# Substitutions in a nanobody directed at a bacterial thioredoxin family protein

The target is a bacterial protein of the thioredoxin family, possibly one domain of a longer chain. The site spans a helix and loop around a methionine, a stretch of β-strand, and the loop and helix that follow it.

Target sequence: MKIQILGTGCLKCQKLAEAADTAAKELQLDYELEKITDINQIVALGAMLTPALAVDGEIKVMGKVPAVDELKSILQQ

Starting nanobody sequence: QVQLQESGGGLVQPGGSLRLSCAASGSEEPLDIMGWYRQDPGKGRELVALISVDGDARYAGSVKGRFTISRDNAKNTVYLEMSSLKPEDTAVYYCNAIELGPGGILRRFWGQGTQVTVSS

Predicted structure:
């Protein structure tokens, strides 16, 4: 499973990355976490708001940082 | 509930033009984001263009300057005007719509796809 955090390095982007990492570890997933800061790549993945979270190239979250429990639900989909 | 109905695909010569339309039903409010993706056989879906309810548009680099996305919020409809078409634009084009929910968690909806073929 690839988890991608899309954003230009803002505080919310760091919080989303931390929350996603916590959620994936609590679920004991086999995952890679990648941060994408290049605006051309962010647009190509289909994000119109940052921070965004993608799972295996599909955007699941835009513009906000969900709670860890909500992220767990997203990652188990 | 949200359903997407595409139209406007077909066969066109290189250098030609097509206009795709996609109407959303099952929602009383305009979708937060609408757009178009395309897919070649054996490949993943590639973004073509996105447009927000406020009219902000984003394009893939490969189509910028040739394709124009627009939407009519009253009809809950998104359009893709394609010009200067090339054989490499041949693909199944999928309409996409997004509802933004609490926490930024989104719901995503897809159309059935419409074939665009650019060939002499």
């Amino acid at each position: 499973m690839k988890i991608q955090i899309l954003g230009t390095g803002c505080l919310k982007c760091q919080k989303l990355a931390e929350a996603a990492d916590t959620a994936a570890k609590e679920l004991q997933l086999d995952y890679e976490l990648e941060k994408i800061t290049d605006i051309n790549q962010i647009v190509a993945l289909g994000a119109m708001l940052t921070p965004a979270l993608a799972v295996d190239g599909e955007i699941k979250v835009m513009g906000k940082v969900p709670a860890v429990d909500e992220l767990k639900s997203i990652l188990q989909q | 509930q949200v359903q997407l109905q595409e139209s406007g695909g077909g066969l066109v010569q290189p250098g030609g033009s097509l206009r795709l339309s996609c109407a959303a039903s099952g929602s009383e409010e305009p979708l937060d984001i609408m757009g178009w993706y395309r897919q070649d056989p054996g490949k993943g879906r590639e973004l073509v263009a996105l447009i927000s309810v406020d009219g902000d548009a984003r394009y893939a680099g490969s189509v910028k300057g040739r394709f124009t996305i627009s939407r009519d919020n009253a009809k809950n409809t998104v359009y893709l005007e394609m010009s200067s078409l090339k054989p490499e634009d041949t693909a199944v084009y999928y309409c996409n719509a997004i509802e933004l929910g609490p926490g930024g968690i989104l719901r995503r909806f897809w159309g059935q796809g419409t074939q665009v073929t650019v060939s002499s």

Residues are numbered sequentially along each chain, without an antibody numbering scheme. All structures and binding changes are computed by structure prediction rather than measured.

Initially, the binder's I33 (CDR1), L47 (framework) and L50 (CDR2) lie against the target's V43, G46, M48 and M62. Its CDR3 runs along target residues I59 to M62 and reaches P66, E70 and I74. Each round alters the parent, meaning the best design so far. Substitutions always refer to the binder.

## Round 1: G104I

In the G104I variant, predicted recognition of the target is poorer. The CDR3 glycine forms a backbone hydrogen bond with target M62, whereas isoleucine loses that bond and only grazes target K64. Binder I105 also leaves target E70, although binder R58 gains contact with target V43. The parent is kept.

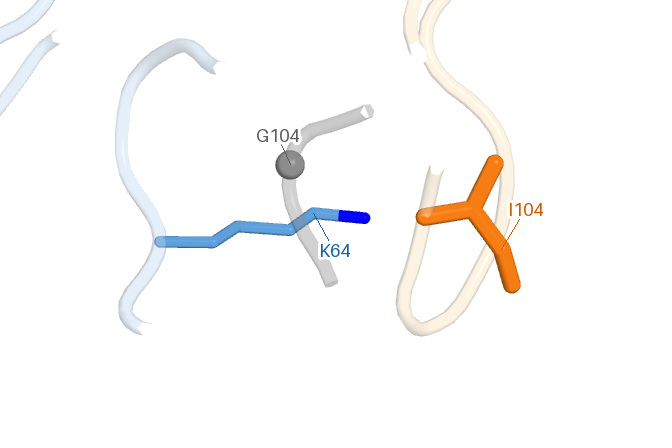
G104I near target K64, with the old binder laid onto the new pose; close-ups show old side chains gray, new ones orange and target residues blue. Only one of the repeated predictions is pictured each time, with dashes for its possible hydrogen bonds; some don't hold up in repeat predictions, and the text doesn't count them.

## Round 2: S52W

The modelled effect of S52W on binding, judged against the parent, is a large reduction. This CDR2 serine just brushes target M48, and tryptophan yields no reliable complex. Its ring may be too large for the space. The parent stands.

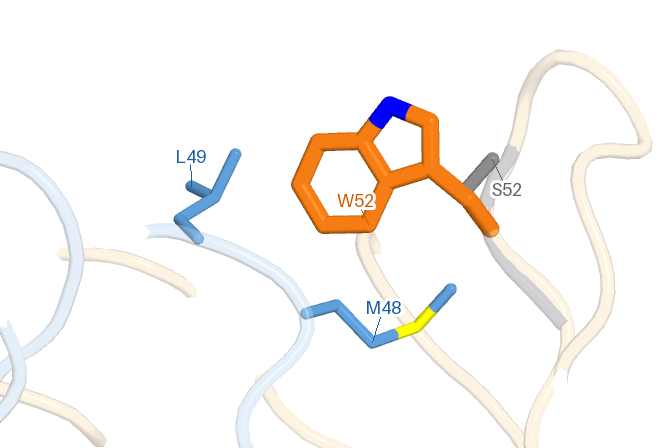
S52W with target M48 and L49, the variant laid onto the parent's pose.

## Round 3: L50F, G103E and G104K

Combining L50F, G103E and G104K brings a large loss in predicted binding and is not retained. In the parent, L50 rests on target G46 and M48, G103 skims target V61 and K64 to P66, and G104 bonds to target M62. The variant cannot be placed with confidence, and no single substitution can be blamed.

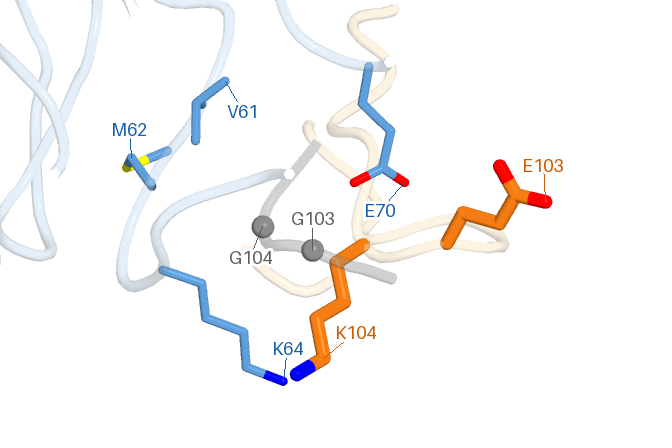
G104K and G103E with target V61, M62, K64 and E70, the variant laid onto the parent's pose.

## Round 4: I33M, S52D and L106A

I33M, S52D and L106A, when placed in the parent, shift computed binding unfavorably and are dropped. M33 still contacts target M48 and M62, and D52 presses more closely on M48. A106 in CDR3 keeps leucine's contacts with target I59 and K60, including the backbone bond to K60. Binder R58 gains target V43, while I105 loses target E70. Alanine presumably buries less surface, but the individual effects cannot be separated.

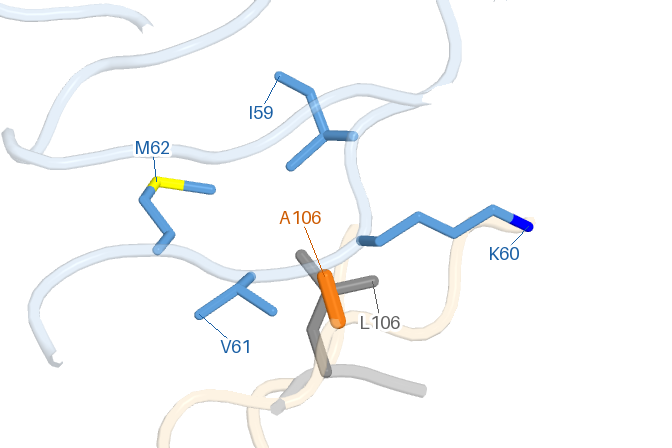
L106A with target I59, K60, V61 and M62.

## Round 5: G104S

According to the prediction, G104S makes the binder worse at holding the target. Serine contacts target P66 and hydrogen-bonds to target E70, while the backbones of binder P102 and G103 bond to target K64. However, the backbone bonds to target M62 and K60 disappear, as does binder I105's packing on E70. The new bonds apparently cannot replace the strand pairing, and glycine stays.

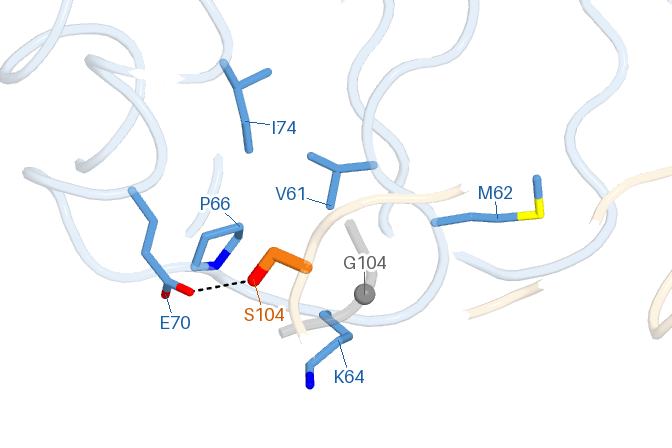
G104S with target V61, M62, K64, P66, E70 and I74.

## Round 6: I33M, S52V and I98G

With I33M, S52V and I98G, predicted recognition is much poorer. Originally, I33 lies against target M48 and M62, S52 grazes M48, and I98 in CDR3 grazes M62. No dependable complex emerges to show which substitution matters, and none is kept.

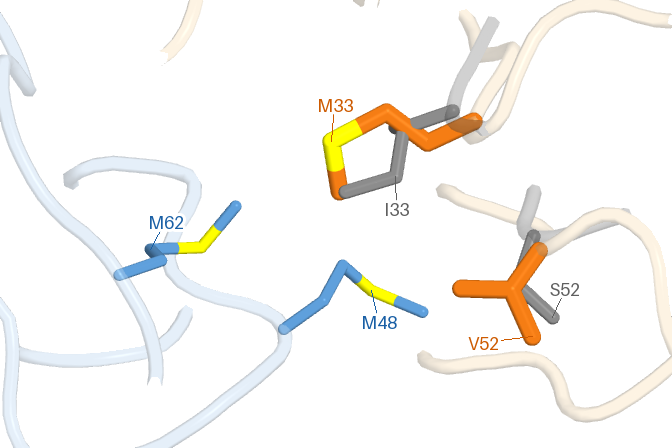
I33M and S52V with target M48 and M62.

## Round 7: I105K

The computed effect of I105K is a large reduction in binding. This CDR3 isoleucine nestles against target P66, E70 and I74, whereas lysine only brushes target K60 and E70. Despite the nearby glutamate, this pocket seems to suit a compact hydrocarbon better than a positive charge. The parent is unchanged.

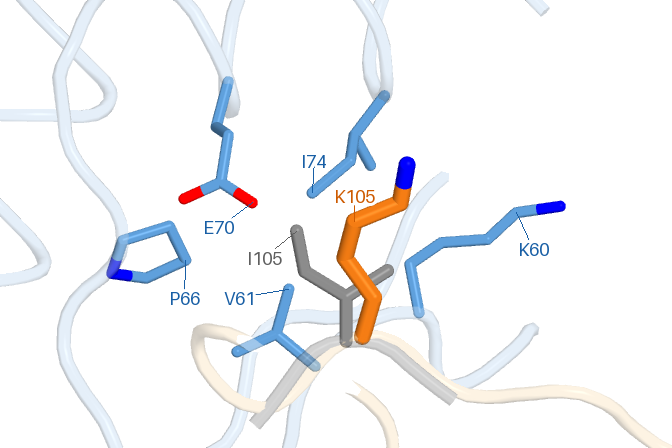
I105K with target K60, V61, P66, E70 and I74.

## Round 8: G104L

G104L brings a large loss in predicted binding and is discarded. The glycine that bonds to target M62 gives way to a residue with which no convincing complex forms. Isoleucine, serine and leucine all fare worse here, suggesting that the loop needs glycine's small size or backbone freedom.

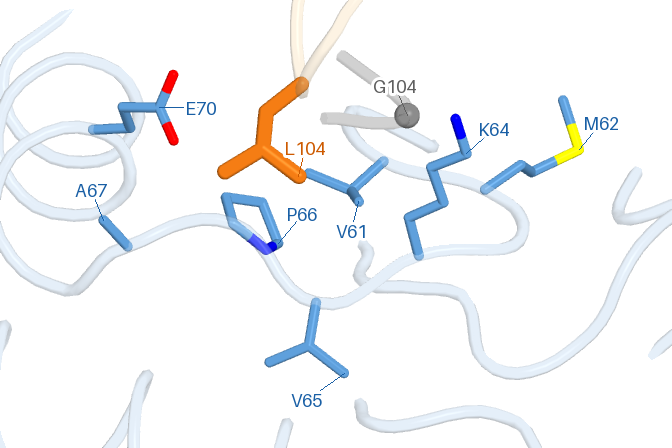
G104L with target V61, M62, K64 to A67 and E70, the variant laid onto the parent's pose.

## Round 9: I105T

Placed in the parent, I105T shifts modelled binding unfavorably. Threonine is branched like isoleucine but smaller and more polar, and it makes only glancing contact with target K60, E70 and I74. Binder L106 also loses its backbone bond to K60, so filling the pocket may steady the adjacent pairing. Isoleucine stays.

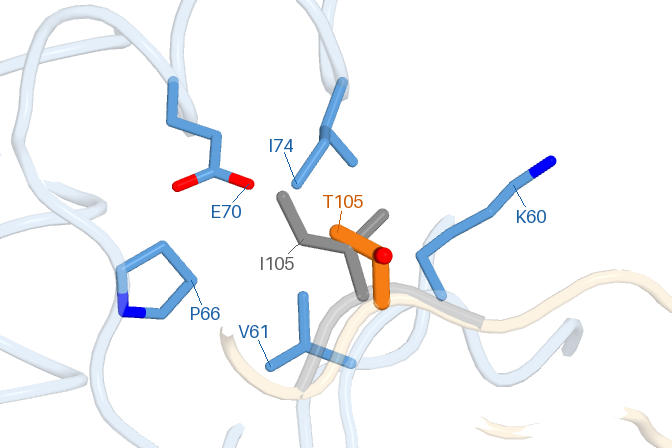
I105T with target K60, V61, P66, E70 and I74.

## Round 10: S52I

S52I is predicted to make the binder worse at holding the target. Isoleucine turns serine's light touch on target M48 into real packing, so the contacts do not explain the decline. Serine is retained.

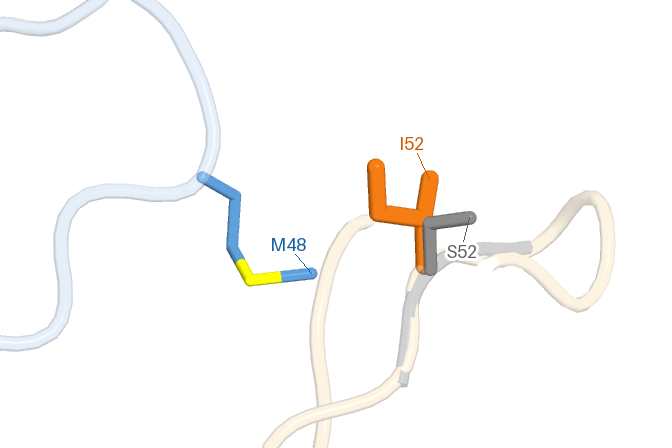
S52I with target M48.

## Round 11: L50W

In the L50W variant, predicted recognition is far poorer. Leucine fits against target G46 and M48, while tryptophan gives no trustworthy pose. A bulky ring probably crowds this close approach to the target's loop, and the parent stands.

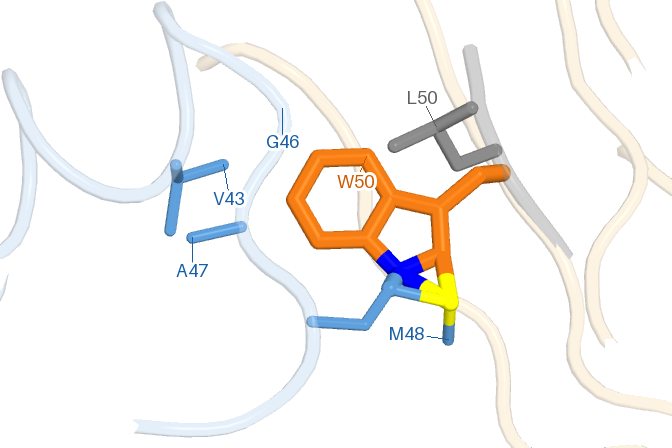
L50W with target V43, G46, A47 and M48.

## Round 12: A57T, L100I and G101S

The joint effect of A57T, L100I and G101S on computed binding is an improvement. In CDR3, L100 only grazes target L49 and M62, but I100 settles against M62. T57 in CDR2 newly brushes target M48, and position 101 still has no lasting contact. Binder R58 gains target V43, and L106 gains target V61. Closer nonpolar packing may be responsible, though no substitution is isolated. This variant becomes the parent.

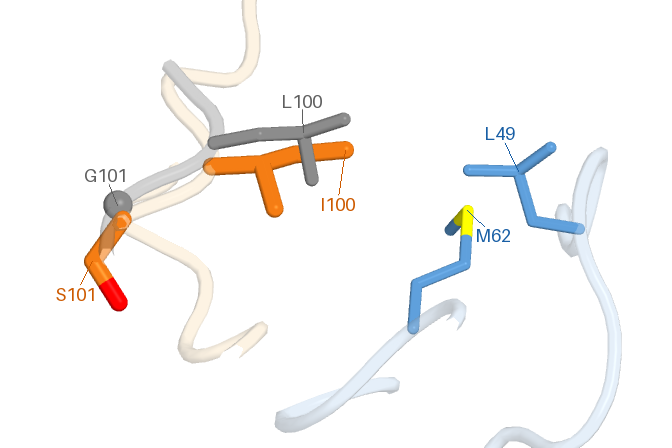
L100I and G101S with target L49 and M62.

## Round 13: D56I

D56I brings a loss in predicted binding. Isoleucine at this CDR2 position leans on target M48, which aspartate scarcely reaches, but binder S52 loses its own packing there. The exchange may disturb how the loop surrounds the methionine. Aspartate stays.

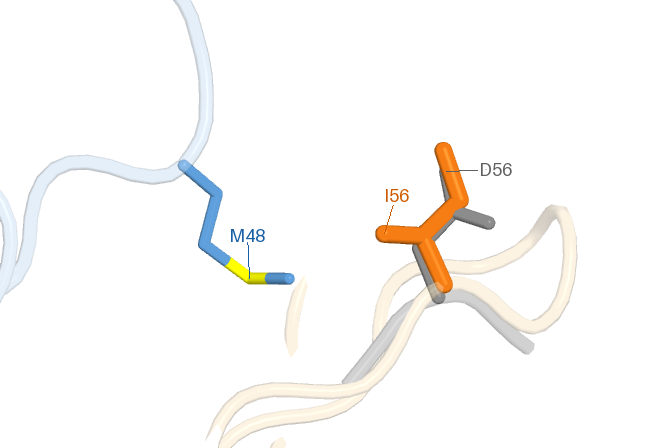
D56I with target M48.

## Round 14: R58I

R58I, when placed in the parent, shifts modelled binding favorably. Arginine at this CDR2 position contacts target V43 and M48; isoleucine keeps both and adds target G46. This uncharged patch offers arginine no salt bridge and plausibly suits a compact hydrophobic residue better. R58I is carried forward.

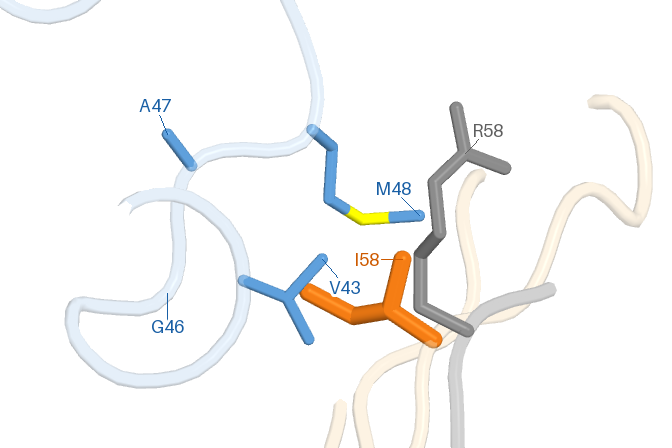
R58I with target V43, G46, A47 and M48.

## Round 15: I105M

According to the prediction, I105M makes the binder much worse at holding the target. The parent's isoleucine contacts target E70 and I74, but methionine keeps only I74, and binder L106 loses target V61. Shape evidently matters here as well as hydrophobicity. The parent is kept.

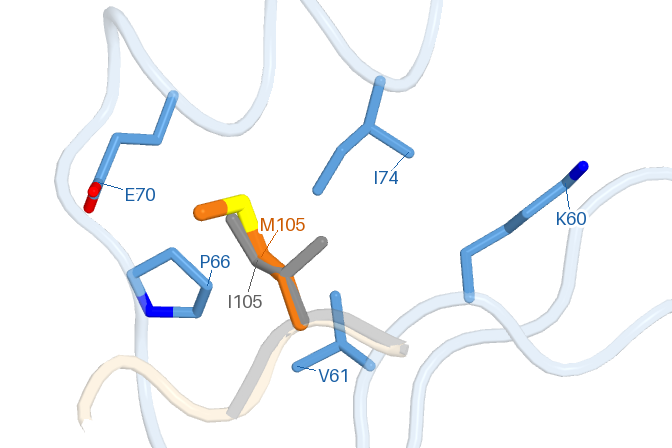
I105M with target K60, V61, P66, E70 and I74.

## Round 16: L106F

With L106F, predicted recognition is much poorer. Leucine now lies along target I59 to M62 and bonds to the K60 backbone. Phenylalanine yields no reliable complex, perhaps because its rigid ring cannot fit while the backbones pair. Leucine stays.

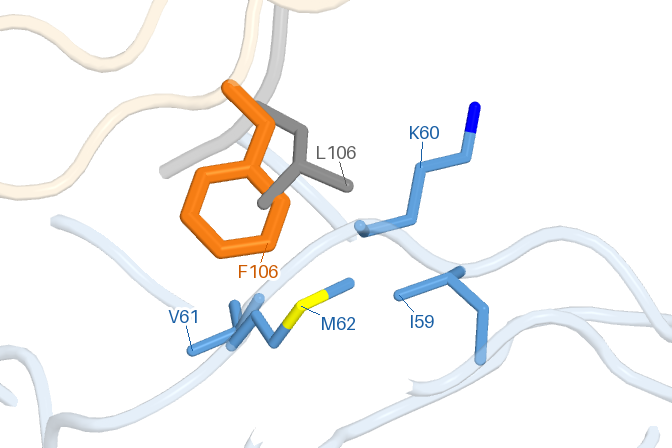
L106F with target I59, K60, V61 and M62, the variant laid onto the parent's pose.

## Round 17: P102S

The modelled effect of P102S on binding is a reduction. This CDR3 proline only skims target K64, whereas serine's backbone hydrogen-bonds to it. The contacts do not account for the loss, though proline may help hold the turn in shape. The parent stands.

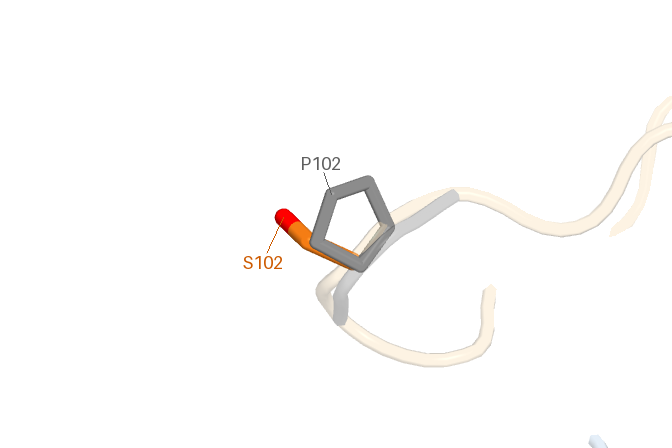
P102S, with no target residue close enough to be drawn.

## Round 18: G103S

G103S brings a gain in predicted binding. This CDR3 glycine merely brushes target K64 and P66, while serine hydrogen-bonds to target E70. Unlike serine at position 104, it reaches that carboxylate with the backbone bonds to target K60 and M62 intact, which probably explains the benefit. G103S is retained.

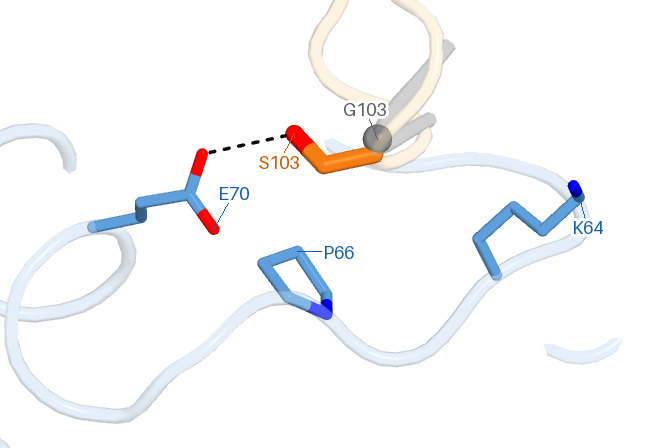
G103S with target K64, P66 and E70.

## What this target wants from a binder

The best design carries A57T, R58I, L100I, G101S and G103S. Its predicted binding is far better than that of the starting nanobody, and its interface is modelled with confidence.

Final nanobody sequence: QVQLQESGGGLVQPGGSLRLSCAASGSEEPLDIMGWYRQDPGKGRELVALISVDGDTIYAGSVKGRFTISRDNAKNTVYLEMSSLKPEDTAVYYCNAIEISPSGILRRFWGQGTQVTVSS

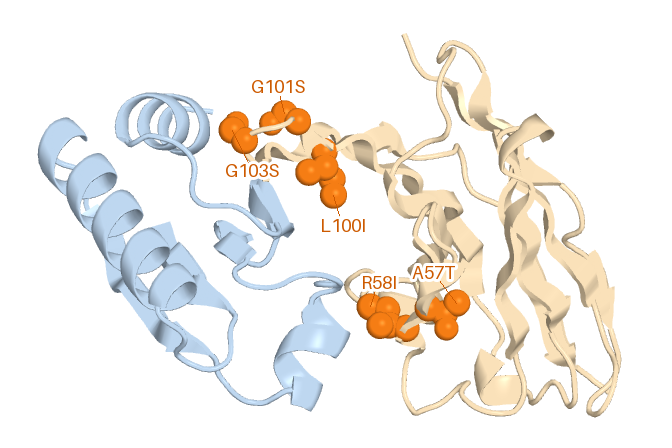
The final complex, with the target pale blue, the binder pale orange and side chains that differ from the start as orange spheres.

The predictions favor a CDR3 whose G104 and L106 pair with the backbone of target M62 and K60, with binder R108 bonding to the backbone of target I59. Within that loop, they favor proline at 102, a small hydroxyl at 103 for target E70, glycine at 104, isoleucine at 105 against target P66, E70 and I74, and leucine at 106 along the strand.

On the target's V43, G46, M48 and M62, the predictions favor medium-sized aliphatic side chains, supplied by binder I33, L47, L50 and I58. Binder I100 may help, but it is tested only in combination.

They disfavor large aromatic rings at binder positions 50, 52 and 106, isoleucine at 52 or 56, and every replacement tried at 104 or 105. Added contacts appear most useful when they leave the existing packing and backbone pairing in place.